Target, a LAGLIDADG homing endonuclease from Priestia (possibly a single domain): MELLNGVTGFYIDLKDKPPATSLKQFKIHSYEAARTYNGELLECNDTDVHSNFLFSVLRISNKEVYVLLNKHYPFVAFASSVHEERITFVNDKELSFFFSAFYTILGAESLNEKLMYTRKKGSVLINNDNQLNSAELAQIAYWKPITLGEVLYNYWD

Starting design, a 63-residue minibinder: MEALIRRELGGRRYDAEFLERLRGALRRVAEERGVDVDDIDNPELRLVVERFRRRYARRERRQ

Folding the sequences together gives this model.
Amino acid sequence: MELLNGVTGFYIDLKDKPPATSLKQFKIHSYEAARTYNGELLECNDTDVHSNFLFSVLRISNKEVYVLLNKHYPFVAFASSVHEERITFVNDKELSFFFSAFYTILGAESLNEKLMYTRKKGSVLINNDNQLNSAELAQIAYWKPITLGEVLYNYWD
Amino acid sequence: MEALIRRELGGRRYDAEFLERLRGALRRVAEERGVDVDDIDNPELRLVVERFRRRYARRERRQ
């Protein structure tokens, strides 16, 4: 999968600030997903200023699933747990079917793919397909993510 | 702000770039939440420092 310019939330100049995905729409879609599968929406977080993603927590059939939405691209992923040290990505057939009507679904296998890069002085050269800007490359050089998922869903700010 | 950083980091060494990033994050959270960045007892500001400390430790283990 290709890492698009601004997907991490970082940019060089203010005029290049990436757009924001809609929390309001995400709440509506998360609620409707819960209703569709006879579950409940436990949480929809809009306020973590340190991350580049929104998340909601759905309980369906006594199983909790995190739905993660990148703040800048309509990229949705599913997780069984979300911690600052690690996100455990999963696939979910029913939620993928529902959310694919509104978002691009990222699979756990793609998200767990290793980020391949060579360290340079103060930056990196990324071997994976990417359009990352120099501010994003500086973040990668500093925080040293291991997977594409850690770049796409990060806590770097 | 500096008092909060010193108290929460406990005098351990951190590189200058880490400290600059932490200061930026503290200012941004304070502005967004309408909190005085010098309020060393504010729980949201303390959480910022805690998250940065944990993130730095993980970064160091990846070297």

The site on the target combined helical residues, including Gln139, Tyr142, Trp143 and Glu150, with strand residues His83 and Arg86 and several loops: Thr47 to His50, Glu84 and Glu85, Lys144 to Ile146, and Tyr155 to Asp157. It offered aromatic surfaces beside many acidic side chains.

All structures and binding outcomes here were computed by a prediction model, not measured. Each candidate was compared with the reference, the best design up to that point, beginning with the starting sequence.

## Candidate 1: E32D

E32D, in the binder's second helix, ranked level with the start and was dropped. It shortened the side chain while keeping its charge. Neither design could be placed reliably on the target, so there were no contacts to interpret.

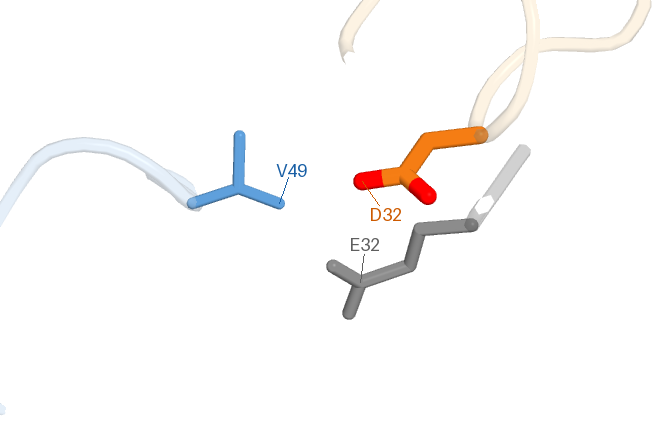
E32D near target Val49, with the old side chain in gray, the new in orange and target residues in blue. Each close-up shows one of several predicted models, with close polar atoms joined by dashes; the description keeps to bonds found in a majority of the models.

## Candidate 2: R46I, F52K, R53E

Together, R46I, F52K and R53E in the third helix ranked lower. They removed two arginines and exchanged an aromatic ring for lysine. The binding position remained uncertain, leaving the decline unexplained.

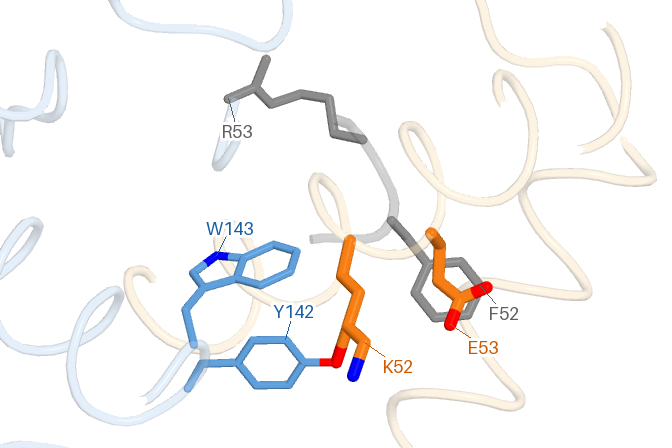
F52K and R53E with target Tyr142 and Trp143, the old binder overlaid on the new pose.

## Candidate 3: R55M

With R55M, also in the third helix, the design ranked far higher and became the reference. A well-defined complex appeared, with binder Met55 resting against target Trp143 and Tyr155. Methionine is flexible and nonpolar, so it probably fitted these rings without the cost of burying arginine's charge.

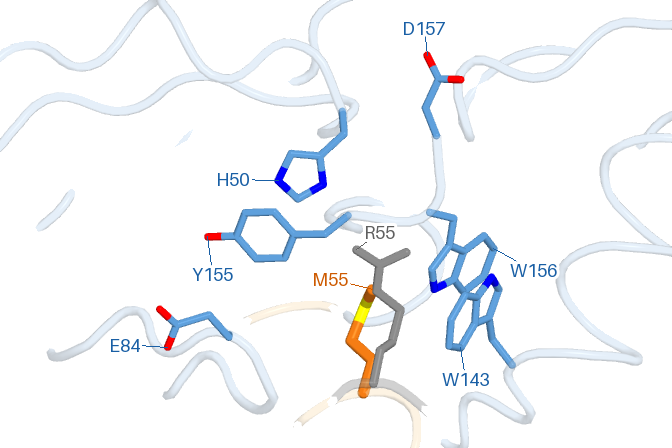
R55M with target His50, Glu84, Trp143, Tyr155, Trp156 and Asp157.

## Candidate 4: F18V, R28K, E44L

F18V and R28K in the second helix, plus E44L in the third, ranked far lower. Binder Phe18 had leaned on target Trp143 and made a backbone hydrogen bond to Tyr142; the smaller valine only grazed Tyr142. Lys28 still touched target Asp157 but lacked arginine's salt bridge, and Leu44 lost a faint contact with target Thr47. Binder Asp15 also lost its hydrogen bond to Tyr142. The missing ring and salt bridge were plausible causes, though neither was tested alone.

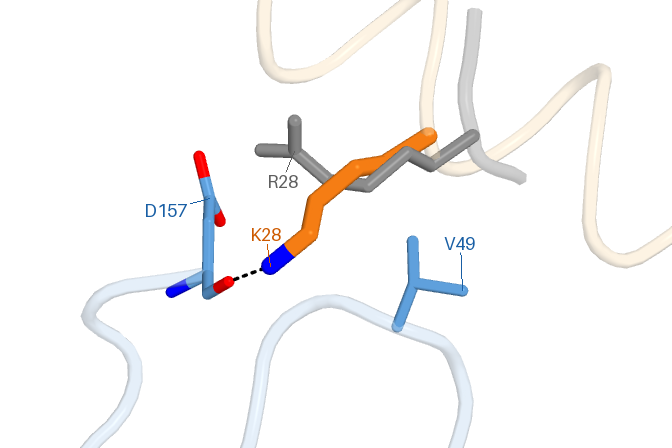
R28K with target Val49 and Asp157.

## Candidate 5: E17I, E32W, Q63E

The combination of E17I and E32W in the second helix with Q63E at the C-terminus ranked lower. Binder Ile17 and Trp32 met the same target residues as the glutamates had, Tyr142 and Val49, so greater hydrophobicity brought no new partners. Binder Gln63 had lain against target Lys144, whereas Glu63 only brushed Lys144 and Arg119 despite their opposite charge. No single substitution could be blamed.

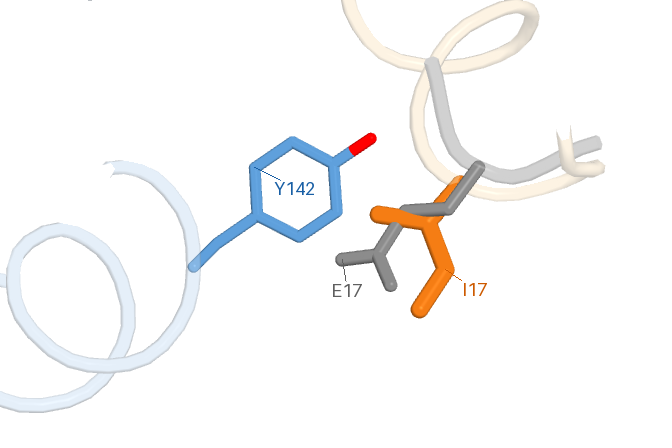
E17I beside target Tyr142.

## Candidate 6: R62P

R62P, at the end of the third helix, ranked far lower. Binder Arg62 had formed a salt bridge with target Glu150, hydrogen-bonded to the Lys144 backbone and lain along Ile146. Proline kept none of this, although binder Gln63 now reached Ile146. Losing the long, charged side chain probably mattered, and proline may also have disturbed the helix.

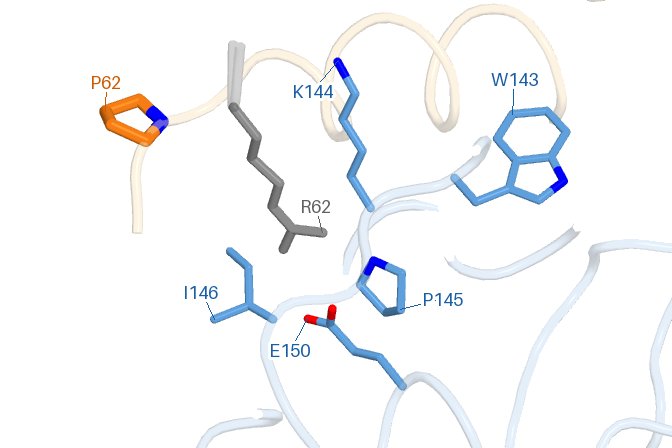
R62P with target Trp143, Lys144, Pro145, Ile146 and Glu150.

## Candidate 7: E50Q

A design with E50Q in the third helix ranked higher and was carried forward alongside R55M. Neither residue at binder position 50 made lasting contact with the target, but binder Arg54 now touched target Glu85, and Met55 touched Glu84. The benefit was presumably indirect, perhaps from removing a negative charge near an acidic surface.

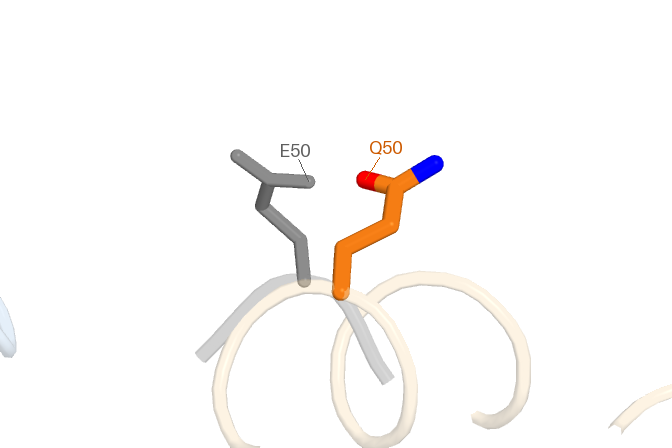
E50Q, with no target residue near enough to show.

## Candidate 8: E17K, R28H, R33A

E17K, R28H and R33A, all in the second helix, ranked far lower, and the binder sat differently. Position 17 left target Tyr142. Position 28 gave up its salt bridge with target Asp157, with histidine meeting His83 and Glu85 instead. Binder Arg33 had hydrogen-bonded to the backbone of target Thr47, while alanine merely skimmed Arg86. With the whole pose shifted, the individual effects could not be separated.

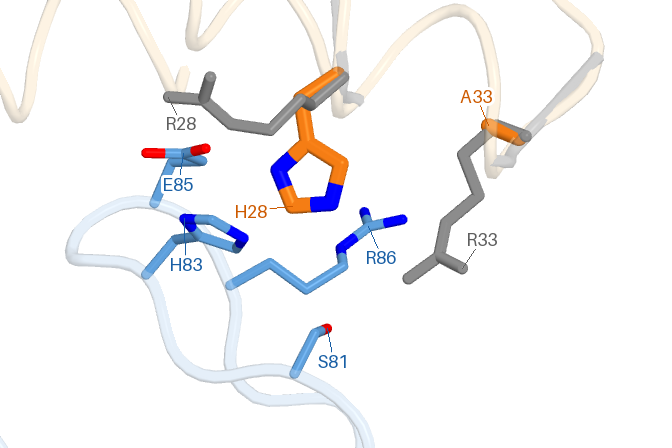
R28H and R33A with target Ser81, His83, Glu85 and Arg86, the old binder overlaid on the new pose.

## Candidate 9: M55R

Restoring arginine through M55R ranked far lower. Binder Met55 had nestled among target Glu84, Trp143 and Tyr155; without it, the complex again became uncertain, even with Gln50 present. This supported the inference that the spot suited a nonpolar side chain, despite the acid nearby.

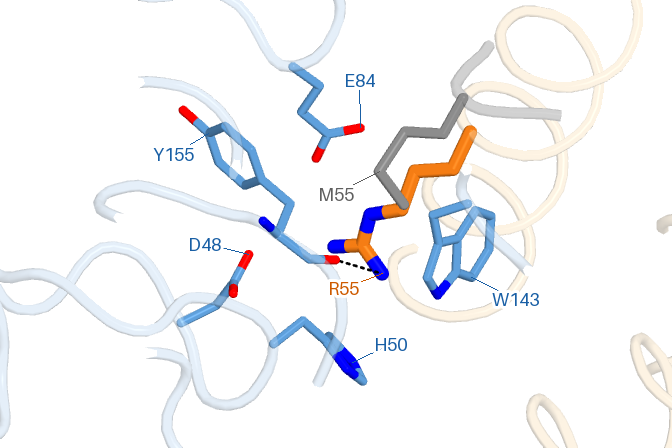
M55R with target Asp48, His50, Glu84, Trp143 and Tyr155.

## Candidate 10: R51Y

R51Y, one helical turn from Met55, ranked far lower. Binder Arg51 had formed salt bridges with target Asp48 and Glu84 and a hydrogen bond with His50. Tyrosine still lay against His50, Glu84 and Tyr155 but lost those polar bonds, and binder Met55 lost touch with Glu84. Filling the space was evidently insufficient where the target's acids called for a positive charge.

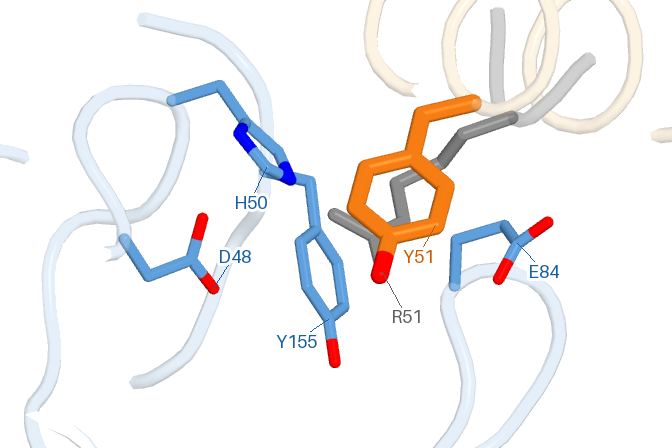
R51Y with target Asp48, His50, Glu84 and Tyr155.

## Candidate 11: V48T, F52K, R62N

V48T, F52K and R62N, along the third helix, ranked about even with the reference and were not kept. Binder Thr48 hydrogen-bonded to target His50, which valine had only grazed. Phe52 had contacted target His50 and Trp143; lysine left Trp143 and hydrogen-bonded to the backbone of Tyr155 and Asp157. Meanwhile, binder Arg51 lost His50, and Asn62 retained only target Ile146. Gains and losses may have cancelled.

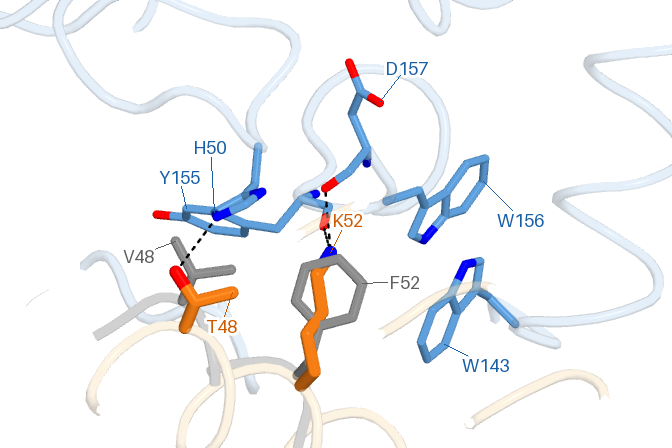
F52K and V48T with target His50, Trp143, Tyr155, Trp156 and Asp157.

## Candidate 12: V29S, V48T, F52K

Pairing V48T and F52K with V29S in the second helix ranked higher, and all three entered the reference. Binder Lys52 again traded phenylalanine's ring contacts for hydrogen bonds to the backbone of target Tyr155 and Asp157, where carbonyl oxygens would suit its amino group. Thr48 settled against target His50, and Met55 also reached Trp156. Ser29 touched target Val49 more lightly than valine had, and binder Arg51 again lost His50. This candidate differed from the previous one in both having Ser29 and keeping Arg62, so the credit could not be assigned.

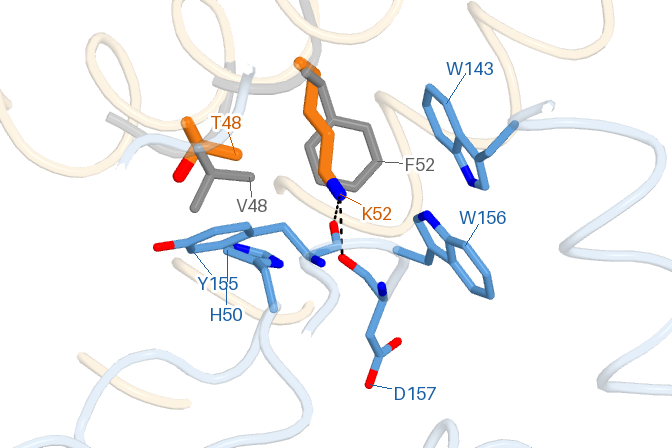
F52K and V48T in this candidate, with target His50, Trp143, Tyr155, Trp156 and Asp157.

## Candidate 13: E32H

E32H in the second helix left the ranking essentially unchanged, so glutamate stayed. Histidine preserved the contact with target Val49 and added a hydrogen bond to the Thr47 backbone. The extra bond brought no clear predicted gain, perhaps because it only replaced a bond to water.

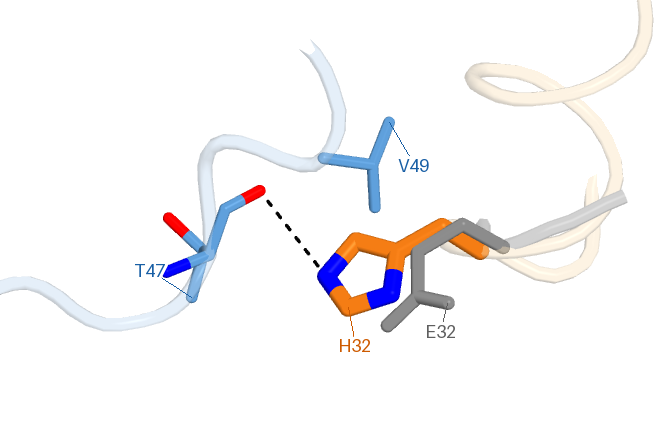
E32H with target Thr47 and Val49.

## Candidate 14: R62N

On its own, R62N ranked lower. Binder Asn62 still touched target Ile146 but, being short and neutral, lost the Glu150 salt bridge and the bond to the Lys144 backbone. That cost may have masked a benefit from the other substitutions in candidate 11.

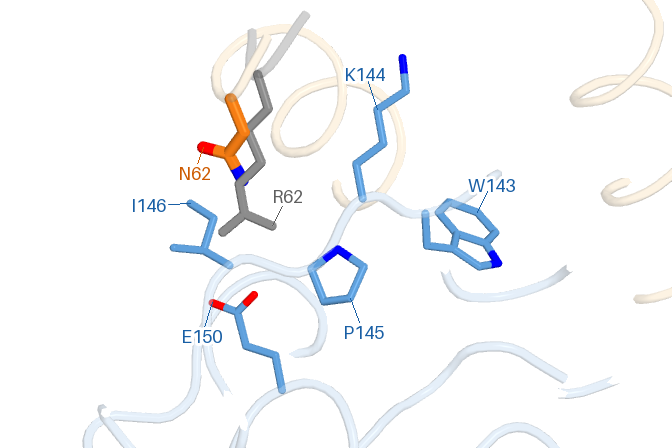
R62N with target Trp143, Lys144, Pro145, Ile146 and Glu150.

## Candidate 15: R58Y

Introducing R58Y in the third helix ranked far lower. Binder Arg58 had linked two parts of the target, hydrogen-bonding to the Glu85 backbone and pairing with Glu150. Tyrosine merely rested on Glu85. The disruption spread: binder Phe18 lost target Trp143, Arg59 lost Lys144, and Arg61 lost its salt bridge with Glu85. A bulky, neutral ring seemed poorly suited to this acidic gap.

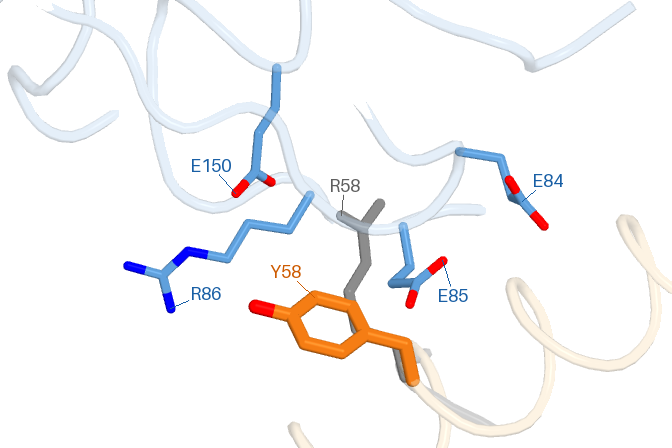
R58Y with target Glu84, Glu85, Arg86 and Glu150.

## Candidate 16: A16P, R33K, R58K

A16P and R33K in the second helix, with R58K in the third, ranked much like the reference and were set aside. Binder position 16 stayed clear of the target, and position 33 still only skimmed target Thr47. Lys58 reproduced arginine's interactions with target Glu85 and Glu150, suggesting that either long cation could serve. Elsewhere, binder Ser29 gained a hydrogen bond to target His50, while Thr48 lost His50 and Asp15 lost its bond to Tyr142.

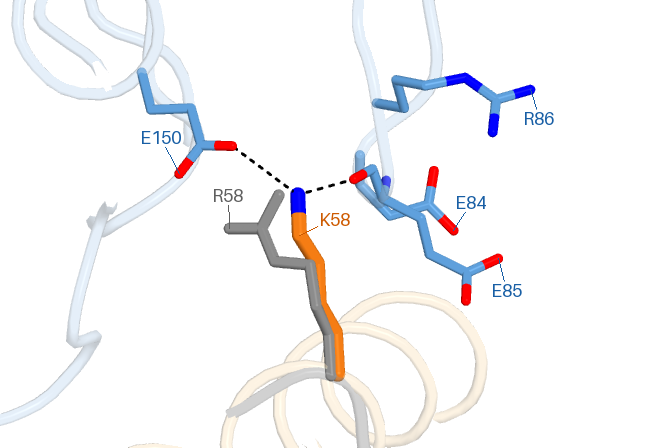
R58K with target Glu84, Glu85, Arg86 and Glu150.

## Candidate 17: R33K

R33K alone ranked neither higher nor lower to any clear degree and was not adopted. Both side chains made only glancing contact with target Thr47, consistent with a tolerant position. Binder Ser29 again bonded to target His50, without evident benefit.

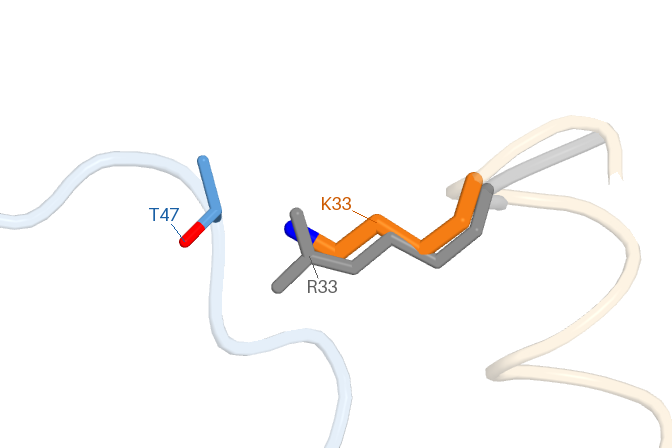
R33K beside target Thr47.

## Candidate 18: R58H

With R58H, the design ranked lower. Binder His58 kept the hydrogen bond to the backbone of target Glu85 but lost the Glu150 salt bridge. Binder Arg54 and Arg61 also lost interactions with Glu85, and Arg59 with target Lys144. Shorter and mostly neutral, histidine apparently supplied only part of what arginine or lysine offered.

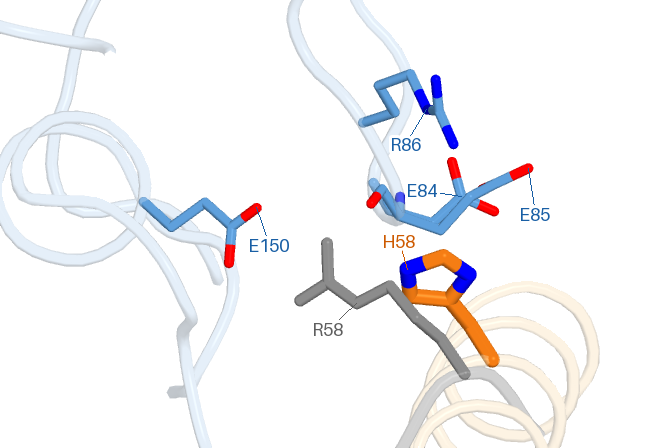
R58H with target Glu84, Glu85, Arg86 and Glu150.

## What the predictions favored

The best design was candidate 12, carrying V29S, V48T, E50Q, F52K and R55M. It ranked far higher than the start and had a confidently predicted interface.

Final sequence: MEALIRRELGGRRYDAEFLERLRGALRRSAEERGVDVDDIDNPELRLTVQRKRRMYARRERRQ

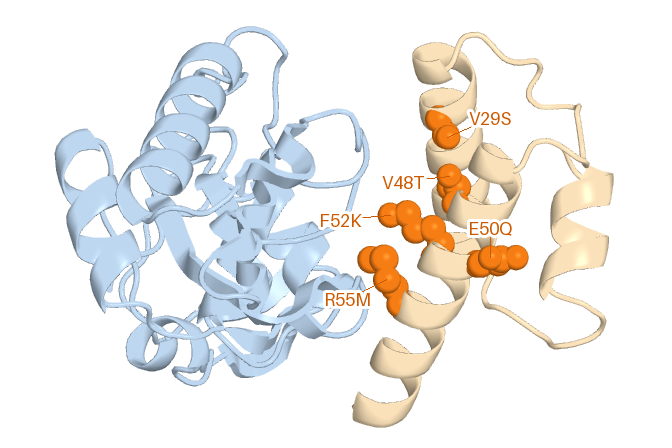
The final complex, with the target in pale blue, the binder in pale orange and side chains changed from the start as orange spheres.

The predictions favored a nonpolar anchor surrounded by long, positive side chains on the binder's third helix. Met55 supplied the anchor against target Trp143, Tyr155 and Trp156. Binder Arg51 paired with target Asp48 and Glu84, arginine or lysine at 58 spanned Glu85 and Glu150, and Arg62 reached Glu150 and the Lys144 backbone. Binder Arg54 and Arg61 added salt bridges to Glu84 and Glu85 but were never varied.

Support from binder Phe18 against target Trp143, Arg28 at Asp157, Thr48 at His50 and Lys52 at the Tyr155 and Asp157 backbone was less certain, since these changed only in groups. Neutral glutamine was preferred to glutamate at binder position 50, while 32 and 33 tolerated some variation. The substitutions to avoid, by these predictions, were arginine at 55 and any that exchanged the positive charge at 51, 58 or 62 for a ring or a short neutral side chain.